Editing a minibinder against an LpdD-like protein

The target is the LpdD-like chaperone-like domain-containing protein from a Spirochaetota bacterium.

Target sequence: MEIILAYRETKPYRIDVSVMEVGNEIIAIAEGGDKPHIGSIAIAVPCLSLRDNSSPSSTVSVYNFGGHKDDRIASPLADLIARALNRVTVVLAGIHIEHAEEQDIDGILAQMSEINKKIIRKLKNYKL

Starting binder sequence: RIEEMLDPENMASLNLAQVDELKEILRSGDYDVDPIPPDDLPDGAALRVPDRQGDIHFYMKANGETRSFRIRKRQ

A model of the two together, with the target as the first chain:
Amino acid sequence: MEIILAYRETKPYRIDVSVMEVGNEIIAIAEGGDKPHIGSIAIAVPCLSLRDNSSPSSTVSVYNFGGHKDDRIASPLADLIARALNRVTVVLAGIHIEHAEEQDIDGILAQMSEINKKIIRKLKNYKL
Amino acid sequence: RIEEMLDPENMASLNLAQVDELKEILRSGDYDVDPIPPDDLPDGAALRVPDRQGDIHFYMKANGETRSFRIRKRQ
């Protein structure tokens, strides 16, 4: 197992992302907020298809624990990494804010969207 | 041991003073620590990523200050 990226932001919300290579597969963990937990697991399998599809694609399966909405974090990241590296990718996501308001959820999702862009840019330079 | 100090768990807790101390510890050991061009990071962010040779690039921005360096084990 080898760490190929670790990224942290402390504001507006605490978010830590790590990406690890395990054989030919990728595992990534997105965690943050007030308490450690895992709220969702997403598995992305790259699709080697199709004419008219000049870019890679993936098929994503998602499991949510106990009513958490972390699938909105796990699923996009898994899809993006799998497409970028052409590897099966597993993402574990758990970002929990005590007494979260809707604006906190929206803020975390916006923050993760920007983090995903930075992570993907760096991963495309990794051993490609 | 040095690899442990930049593990995701430890990196998550580092501040600028601890990073400066880490650089000196690395230099006193078997590592070269060289400056590299900064990455465009938001304030409060840190990034650790290997280069093509396997050396570790580390970037951090806090309170408007940046740290950007490469860690290479001496041969």

Every structure and outcome here is a computed prediction, and none comes from measurement.

Trial 1. Does A12I/A46V/M60F raise binding over the starting design, the first parent? Prediction: It doesn't; it lowers it sharply. In the parent, binder A12 and A46 hydrogen-bond through their backbones to target R8, which binder M60 only grazes. The variant has no reliable modelled placement. Enlarging all these side chains may crowd that area, but no single edit can be blamed.

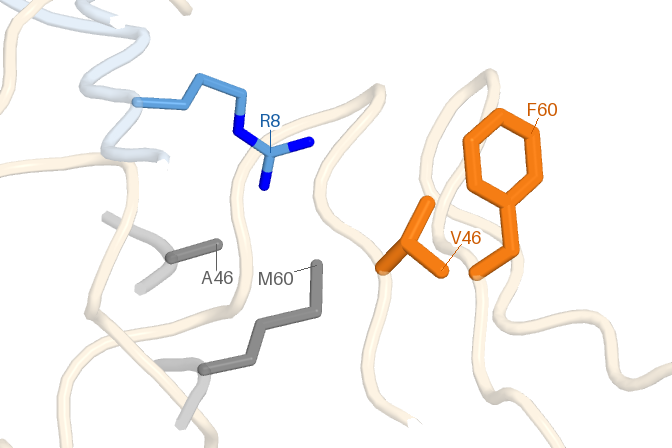
A46V/M60F near target R8, laid onto the parent's pose, with old side chains gray, new ones orange and target residues blue. In every panel, a dashed line is a polar contact in that particular model; a bond that most other predictions lack is treated as absent in the text.

Trial 2. If R52L is made, does binding suffer? Prediction: Yes, it does. Binder R52 sits in a loop, just brushing target N125 and L128. Leucine settles against N125 but gives up the positive charge, and elsewhere binder A12 loses its hydrogen bond to target R8. The added packing apparently does not compensate, and the parent stays.

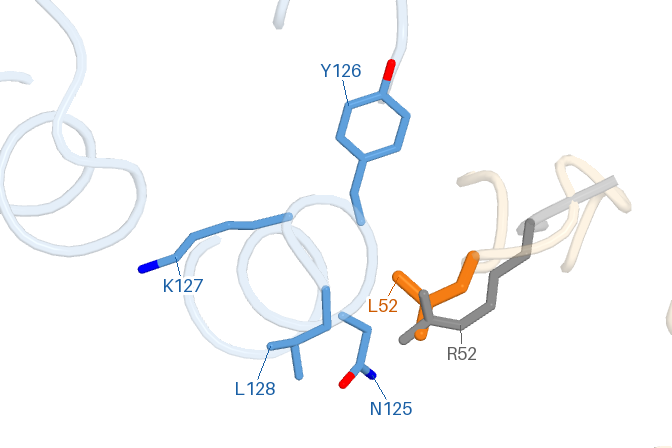
R52L with target N125, Y126, K127 and L128.

Trial 3. Weaker or stronger: the binder with A45V? Prediction: Much weaker. A45, in the binder's second strand, rests against target Y7, between binder residues that pair with the target's backbone. With valine, no dependable complex emerges. A branched side chain may be too bulky to let the strands meet, and alanine is kept.

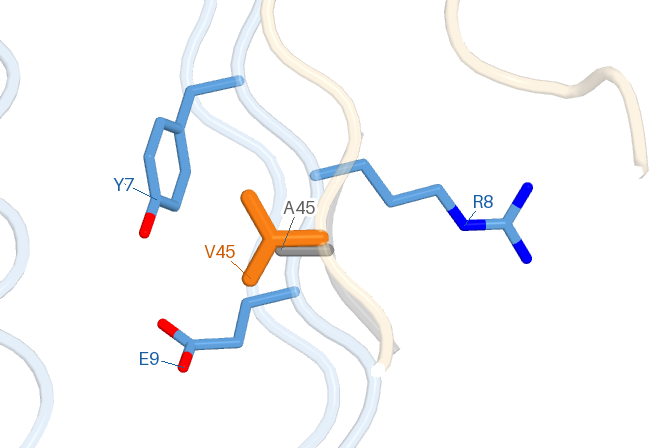
A45V with target Y7, R8 and E9.

Trial 4. What happens to binding when the binder carries M11W/S13L/A45Y? Prediction: It probably deteriorates severely. In the binder's second helix, M11 has no lasting target contact and S13 skims target R8. The variant's placement is uncertain. A large ring replacing binder A45 beside target Y7 fits the crowding suspected in trial 3, though the helix edits may contribute.

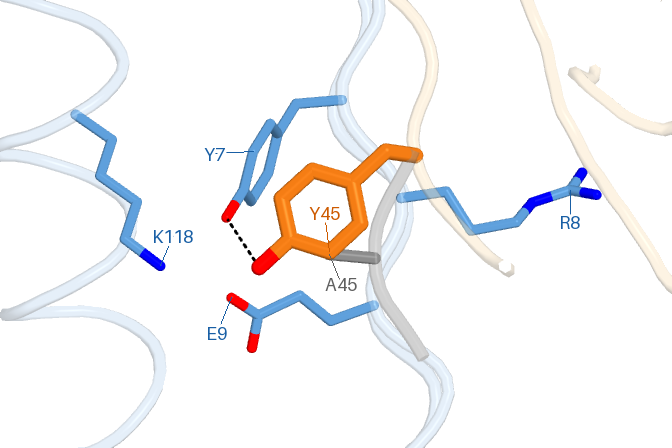
A45Y with target Y7, R8, E9 and K118.

Trial 5. Does D39Y/D43Y raise binding? Prediction: It doesn't; it lowers it greatly. The binder's loop residues D39 and D43 form salt bridges with target K122 and K11, respectively. Neutral tyrosines cannot replace those charge pairs, which may explain why the variant finds no convincing position. Neither edit is kept.

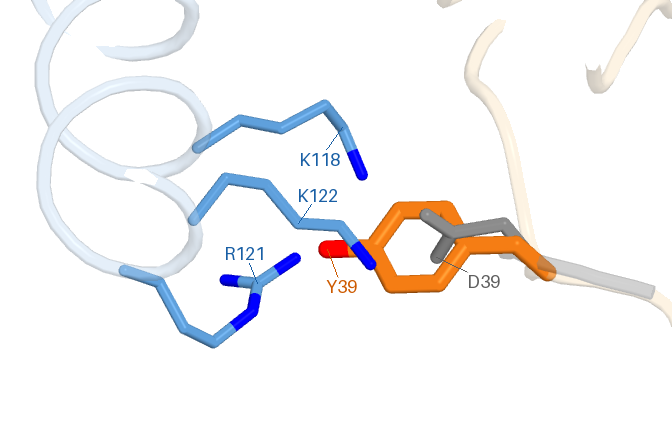
D39Y laid onto the parent's pose, with target K118, R121 and K122.

Trial 6. If A12L/L41Q is made, does binding suffer? Prediction: No, it improves. Binder L12 keeps the backbone hydrogen bond to target R8 and adds packing against A6, Y7 and R8. Binder Q41 largely gives up leucine's contact with target Y7 and K118, while binder D39 gains a salt bridge to K118. Either better coverage of the target strand or the new charge pair could be responsible. This variant becomes the parent.

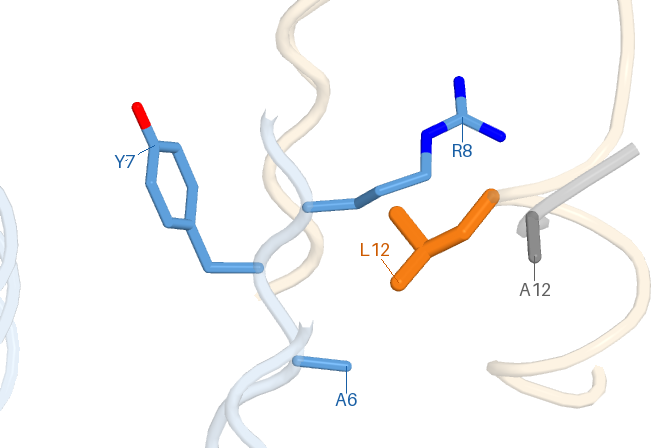
A12L with target A6, Y7 and R8, the old binder laid onto the new pose.

Trial 7. Weaker or stronger: the binder with R52T? Prediction: Far weaker. Binder R52 makes only glancing contact with target N125 and Y126, yet the threonine variant cannot be placed reliably. Arginine's reach or charge may matter, but these contacts do not explain so large a loss.

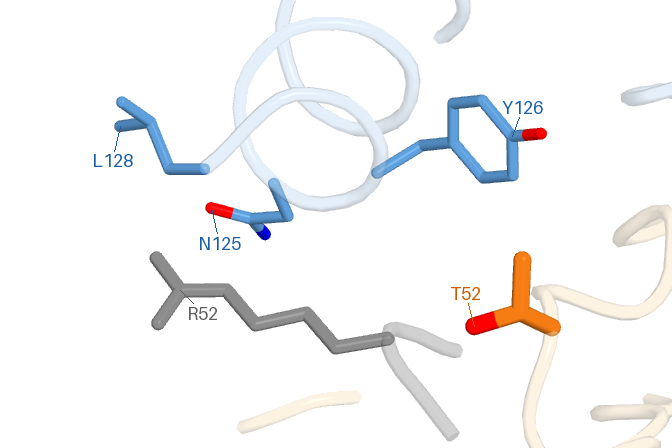
R52T laid onto the parent's pose, with target N125, Y126 and L128.

Trial 8. What happens to binding with G44T/A46Q/R52F? Prediction: It probably falls steeply. Binder G44 and A46 pair with the backbones of target T10 and R8, and the variant has no trustworthy bound arrangement. Larger side chains could disturb that pairing, though replacing binder R52 is already costly alone. The parent stands.

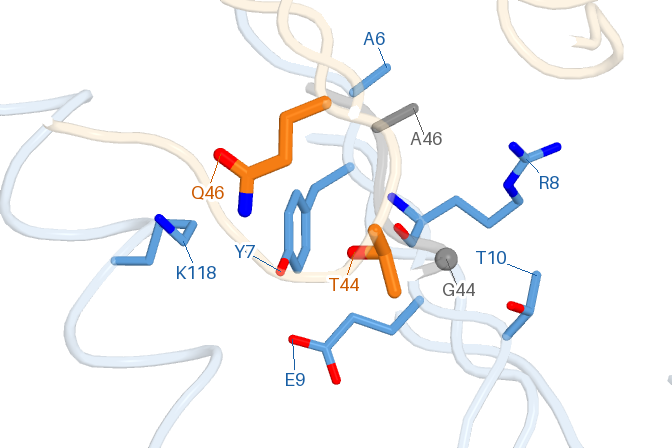
G44T/A46Q laid onto the parent's pose, with target A6 through T10 and K118.

Trial 9. Does A45G/A46V/R52I raise binding? Prediction: It doesn't; it lowers it sharply. Glycine removes the binder methyl group that lies against target Y7 and E9, valine adds branching where the binder pairs with target R8, and the loop arginine is lost again. With no credible modelled complex, these effects cannot be separated.

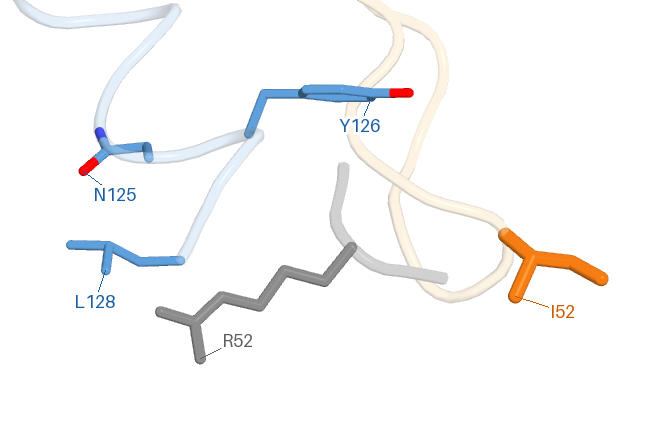
R52I laid onto the parent's pose, with target N125, Y126 and L128.

Trial 10. If R48W is made, does binding suffer? Prediction: No, it improves greatly. This binder strand position keeps its backbone pairing with target A6, and tryptophan adds packing against target I3. Covering that hydrophobic side chain with a broad ring plausibly outweighs the contacts lost between binder L12 and target Y7, and between binder A45 and target E9. The variant becomes the parent.

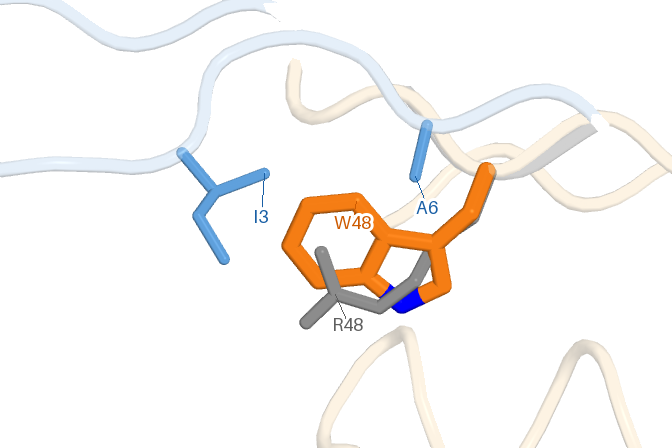
R48W with target I3 and A6.

Trial 11. Weaker or stronger: the binder with R52Y/Y59H? Prediction: Much weaker. In this parent, binder R52 lies against target K127 and L128, while Y59, in the binder's third strand, grazes target K122. Neither replacement holds a consistent contact, the binder shifts, and its L12 stops packing against target R8. Losing the arginine is a plausible cause, though it is not isolated here.

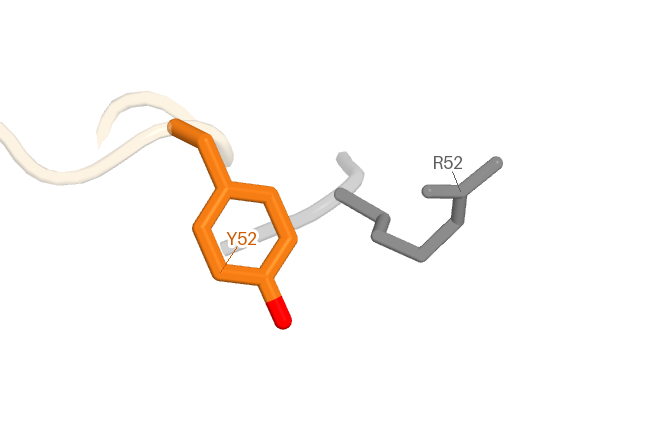
R52Y, the old binder laid onto the new pose, with no target residue near enough to draw.

Trial 12. What happens to binding with A45S/W48E? Prediction: It probably deteriorates badly. Binder S45 takes over G44's hydrogen bonds to target T10, and binder A46 moves onto target Y7. Binder E48 trades tryptophan's contacts with target I3 and A6 for L5 and a salt bridge to K122. The strand seems to slip by one residue, a change the new charge pair apparently cannot offset. The parent stays.

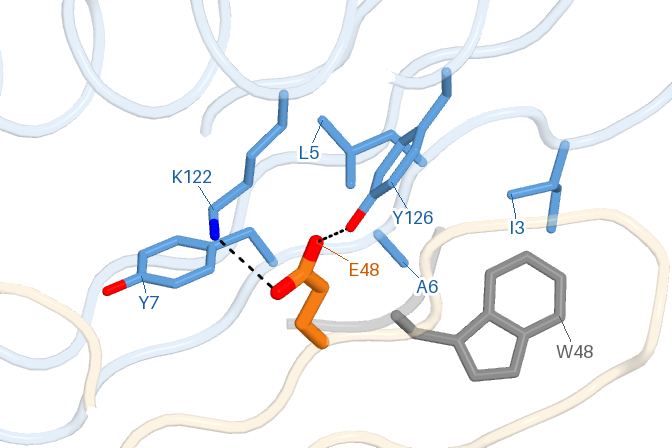
W48E with target I3, L5, A6, Y7, K122 and Y126.

Trial 13. Does D7E/V49I/P50R raise binding? Prediction: It does. Binder V49 hardly reaches the target, whereas the larger isoleucine nestles against target L5, K122 and Y126. Binder R50 exchanges proline's packing against target I4 for a backbone hydrogen bond to it, and forms a salt bridge with target E2. Unlike proline, arginine has a backbone NH, which may help extend the pairing. Binder R52 also gains a salt bridge to target E21, albeit near the like-charged R87. Binder E7 makes no stable contact, so the strand edits are the likelier contributors. All three pass into the new parent.

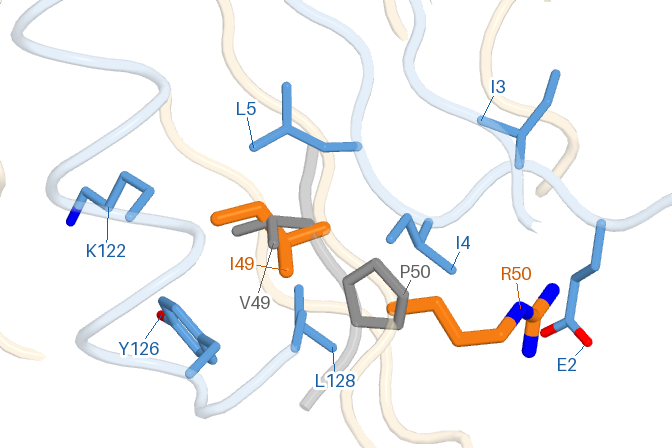
V49I/P50R with target E2, I4, L5, K122 and Y126.

Trial 14. If I25A/A45S/W48Y is made, does binding suffer? Prediction: No, it holds about steady. Binder helix position 25 has no regular target contact either way. The small S45 still meets target Y7 and adds E9. Binder Y48 keeps its backbone pairing but loses packing against target I3 and I4, while binder R50 packs closer to target E2. Gains and losses may cancel, and the parent is retained.

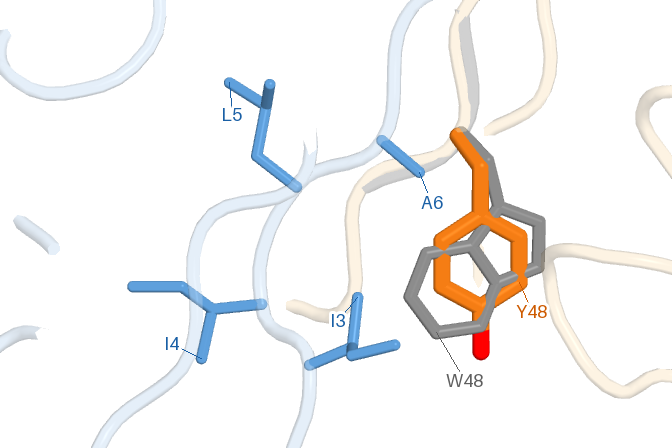
W48Y with target I3, I4, L5 and A6.

Trial 15. Weaker or stronger: the binder with I25A/L47I/I49V? Prediction: Neither. Binder I47 loses target L5 but holds Y7 and K122, while binder V49 loses target K122 but holds L5 and Y126. Binder position 25 again stays out of contact. Together the strand residues still cover the same patch, which may explain the tolerance. The edits are not carried forward.

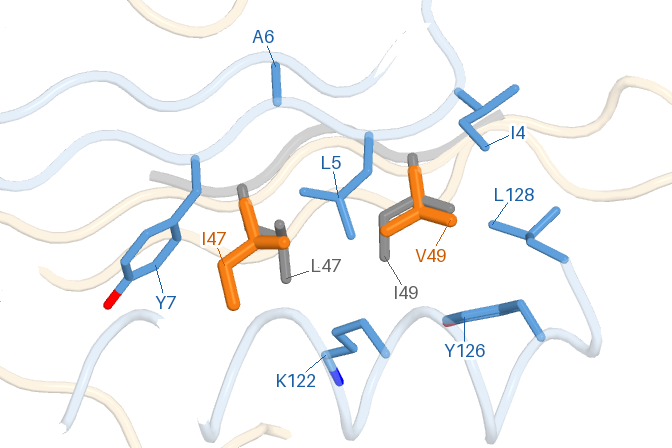
L47I/I49V with target L5, Y7, K122 and Y126.

Trial 16. What happens to binding with D43W/L47I/W48Y? Prediction: It probably deteriorates. Binder W43 loses aspartate's salt bridge and packing with target K11. Binder I47 packs only against target Y7, and binder Y48 lets go of target I3 and I4. Both strand edits appear in earlier level trials, so suspicion falls on D43W, although their packing losses could also add up.

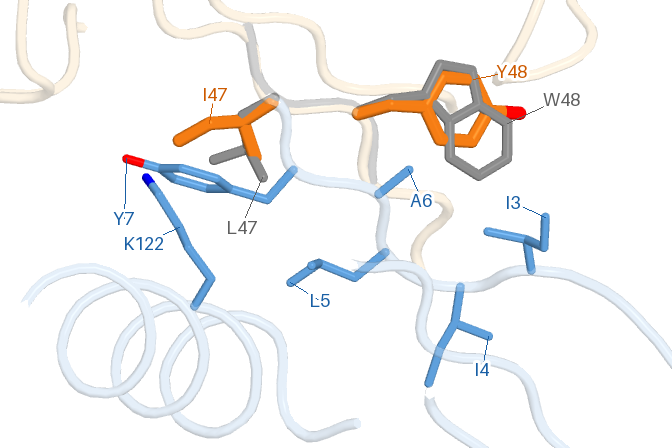
L47I/W48Y with target I3 through Y7 and K122.

Trial 17. Does S13Y/L47E/Y59G raise binding? Prediction: It doesn't; it lowers it drastically. The variant has no reliable placement. In the parent, binder L47 lies among target L5, Y7 and K122, where burying a carboxylate is probably costly despite the lysine. Glycine also removes binder Y59's hydrogen bond to target Y126, and S13Y adds bulk near target R8. Any of these may contribute.

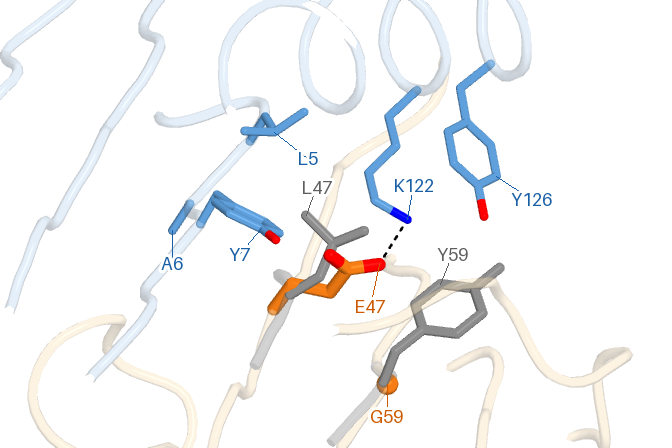
L47E/Y59G with target L5, A6, Y7, K122 and Y126.

Trial 18. If W48F/I49M/Y59F is made, does binding suffer? Prediction: Yes, it does. Binder M49 keeps isoleucine's partners, but F48 no longer covers target I3 and I4, and binder F59 lacks the hydroxyl that bonds to target Y126. Binder D39 also loses salt bridges to target K118 and R121. New hydrogen bonds from binder Q41 to target Y7 and K118 seem insufficient to compensate, and the parent stays.

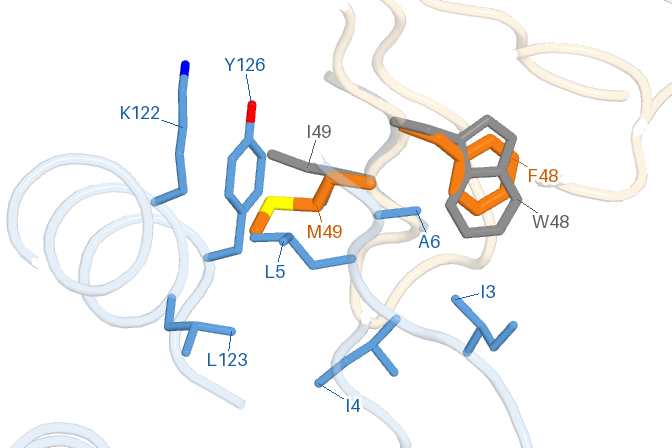
W48F/I49M with target I3, I4, L5, K122 and Y126.

The best design is that of trial 13, carrying D7E/A12L/L41Q/R48W/V49I/P50R. It has a confidently modelled interface and is predicted to bind far better than the start.

Final sequence: RIEEMLEPENMLSLNLAQVDELKEILRSGDYDVDPIPPDDQPDGAALWIRDRQGDIHFYMKANGETRSFRIRKRQ

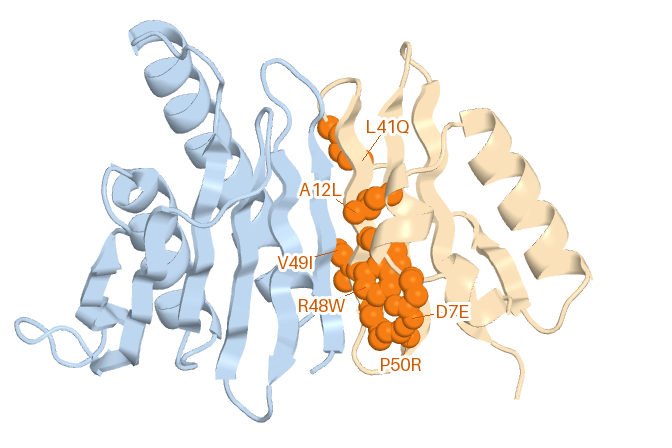
The final complex, with the target pale blue, the binder pale orange and side chains that differ from the start as orange spheres.

The predictions favor a binder strand whose positions 44, 46, 48 and 50 pair with the backbones of target T10, R8, A6 and I4. They favor small residues at binder 44 to 46 and aliphatic ones at 47 and 49, covering target L5, Y7, K122 and Y126. Tryptophan at binder 48, over target I3, is the clearest single gain, though tyrosine is tolerated in one combination. Binder L12 against target A6 and binder R50 beside target E2 both belong to improved designs, without being tested alone.

Around the strand, the predictions favor complementary charges: binder D39 facing target K118, R121 and K122, binder D43 facing target K11, and binder R52 near target E21 and the end of the target chain. Binder Y59 adds a hydrogen bond to target Y126. The predictions argue against bulk at binder 45 and against replacing R52. Less certainly, since the evidence comes from combined edits, they also disfavor glutamate at binder 47 or 48 and aromatic rings in place of D39 or D43.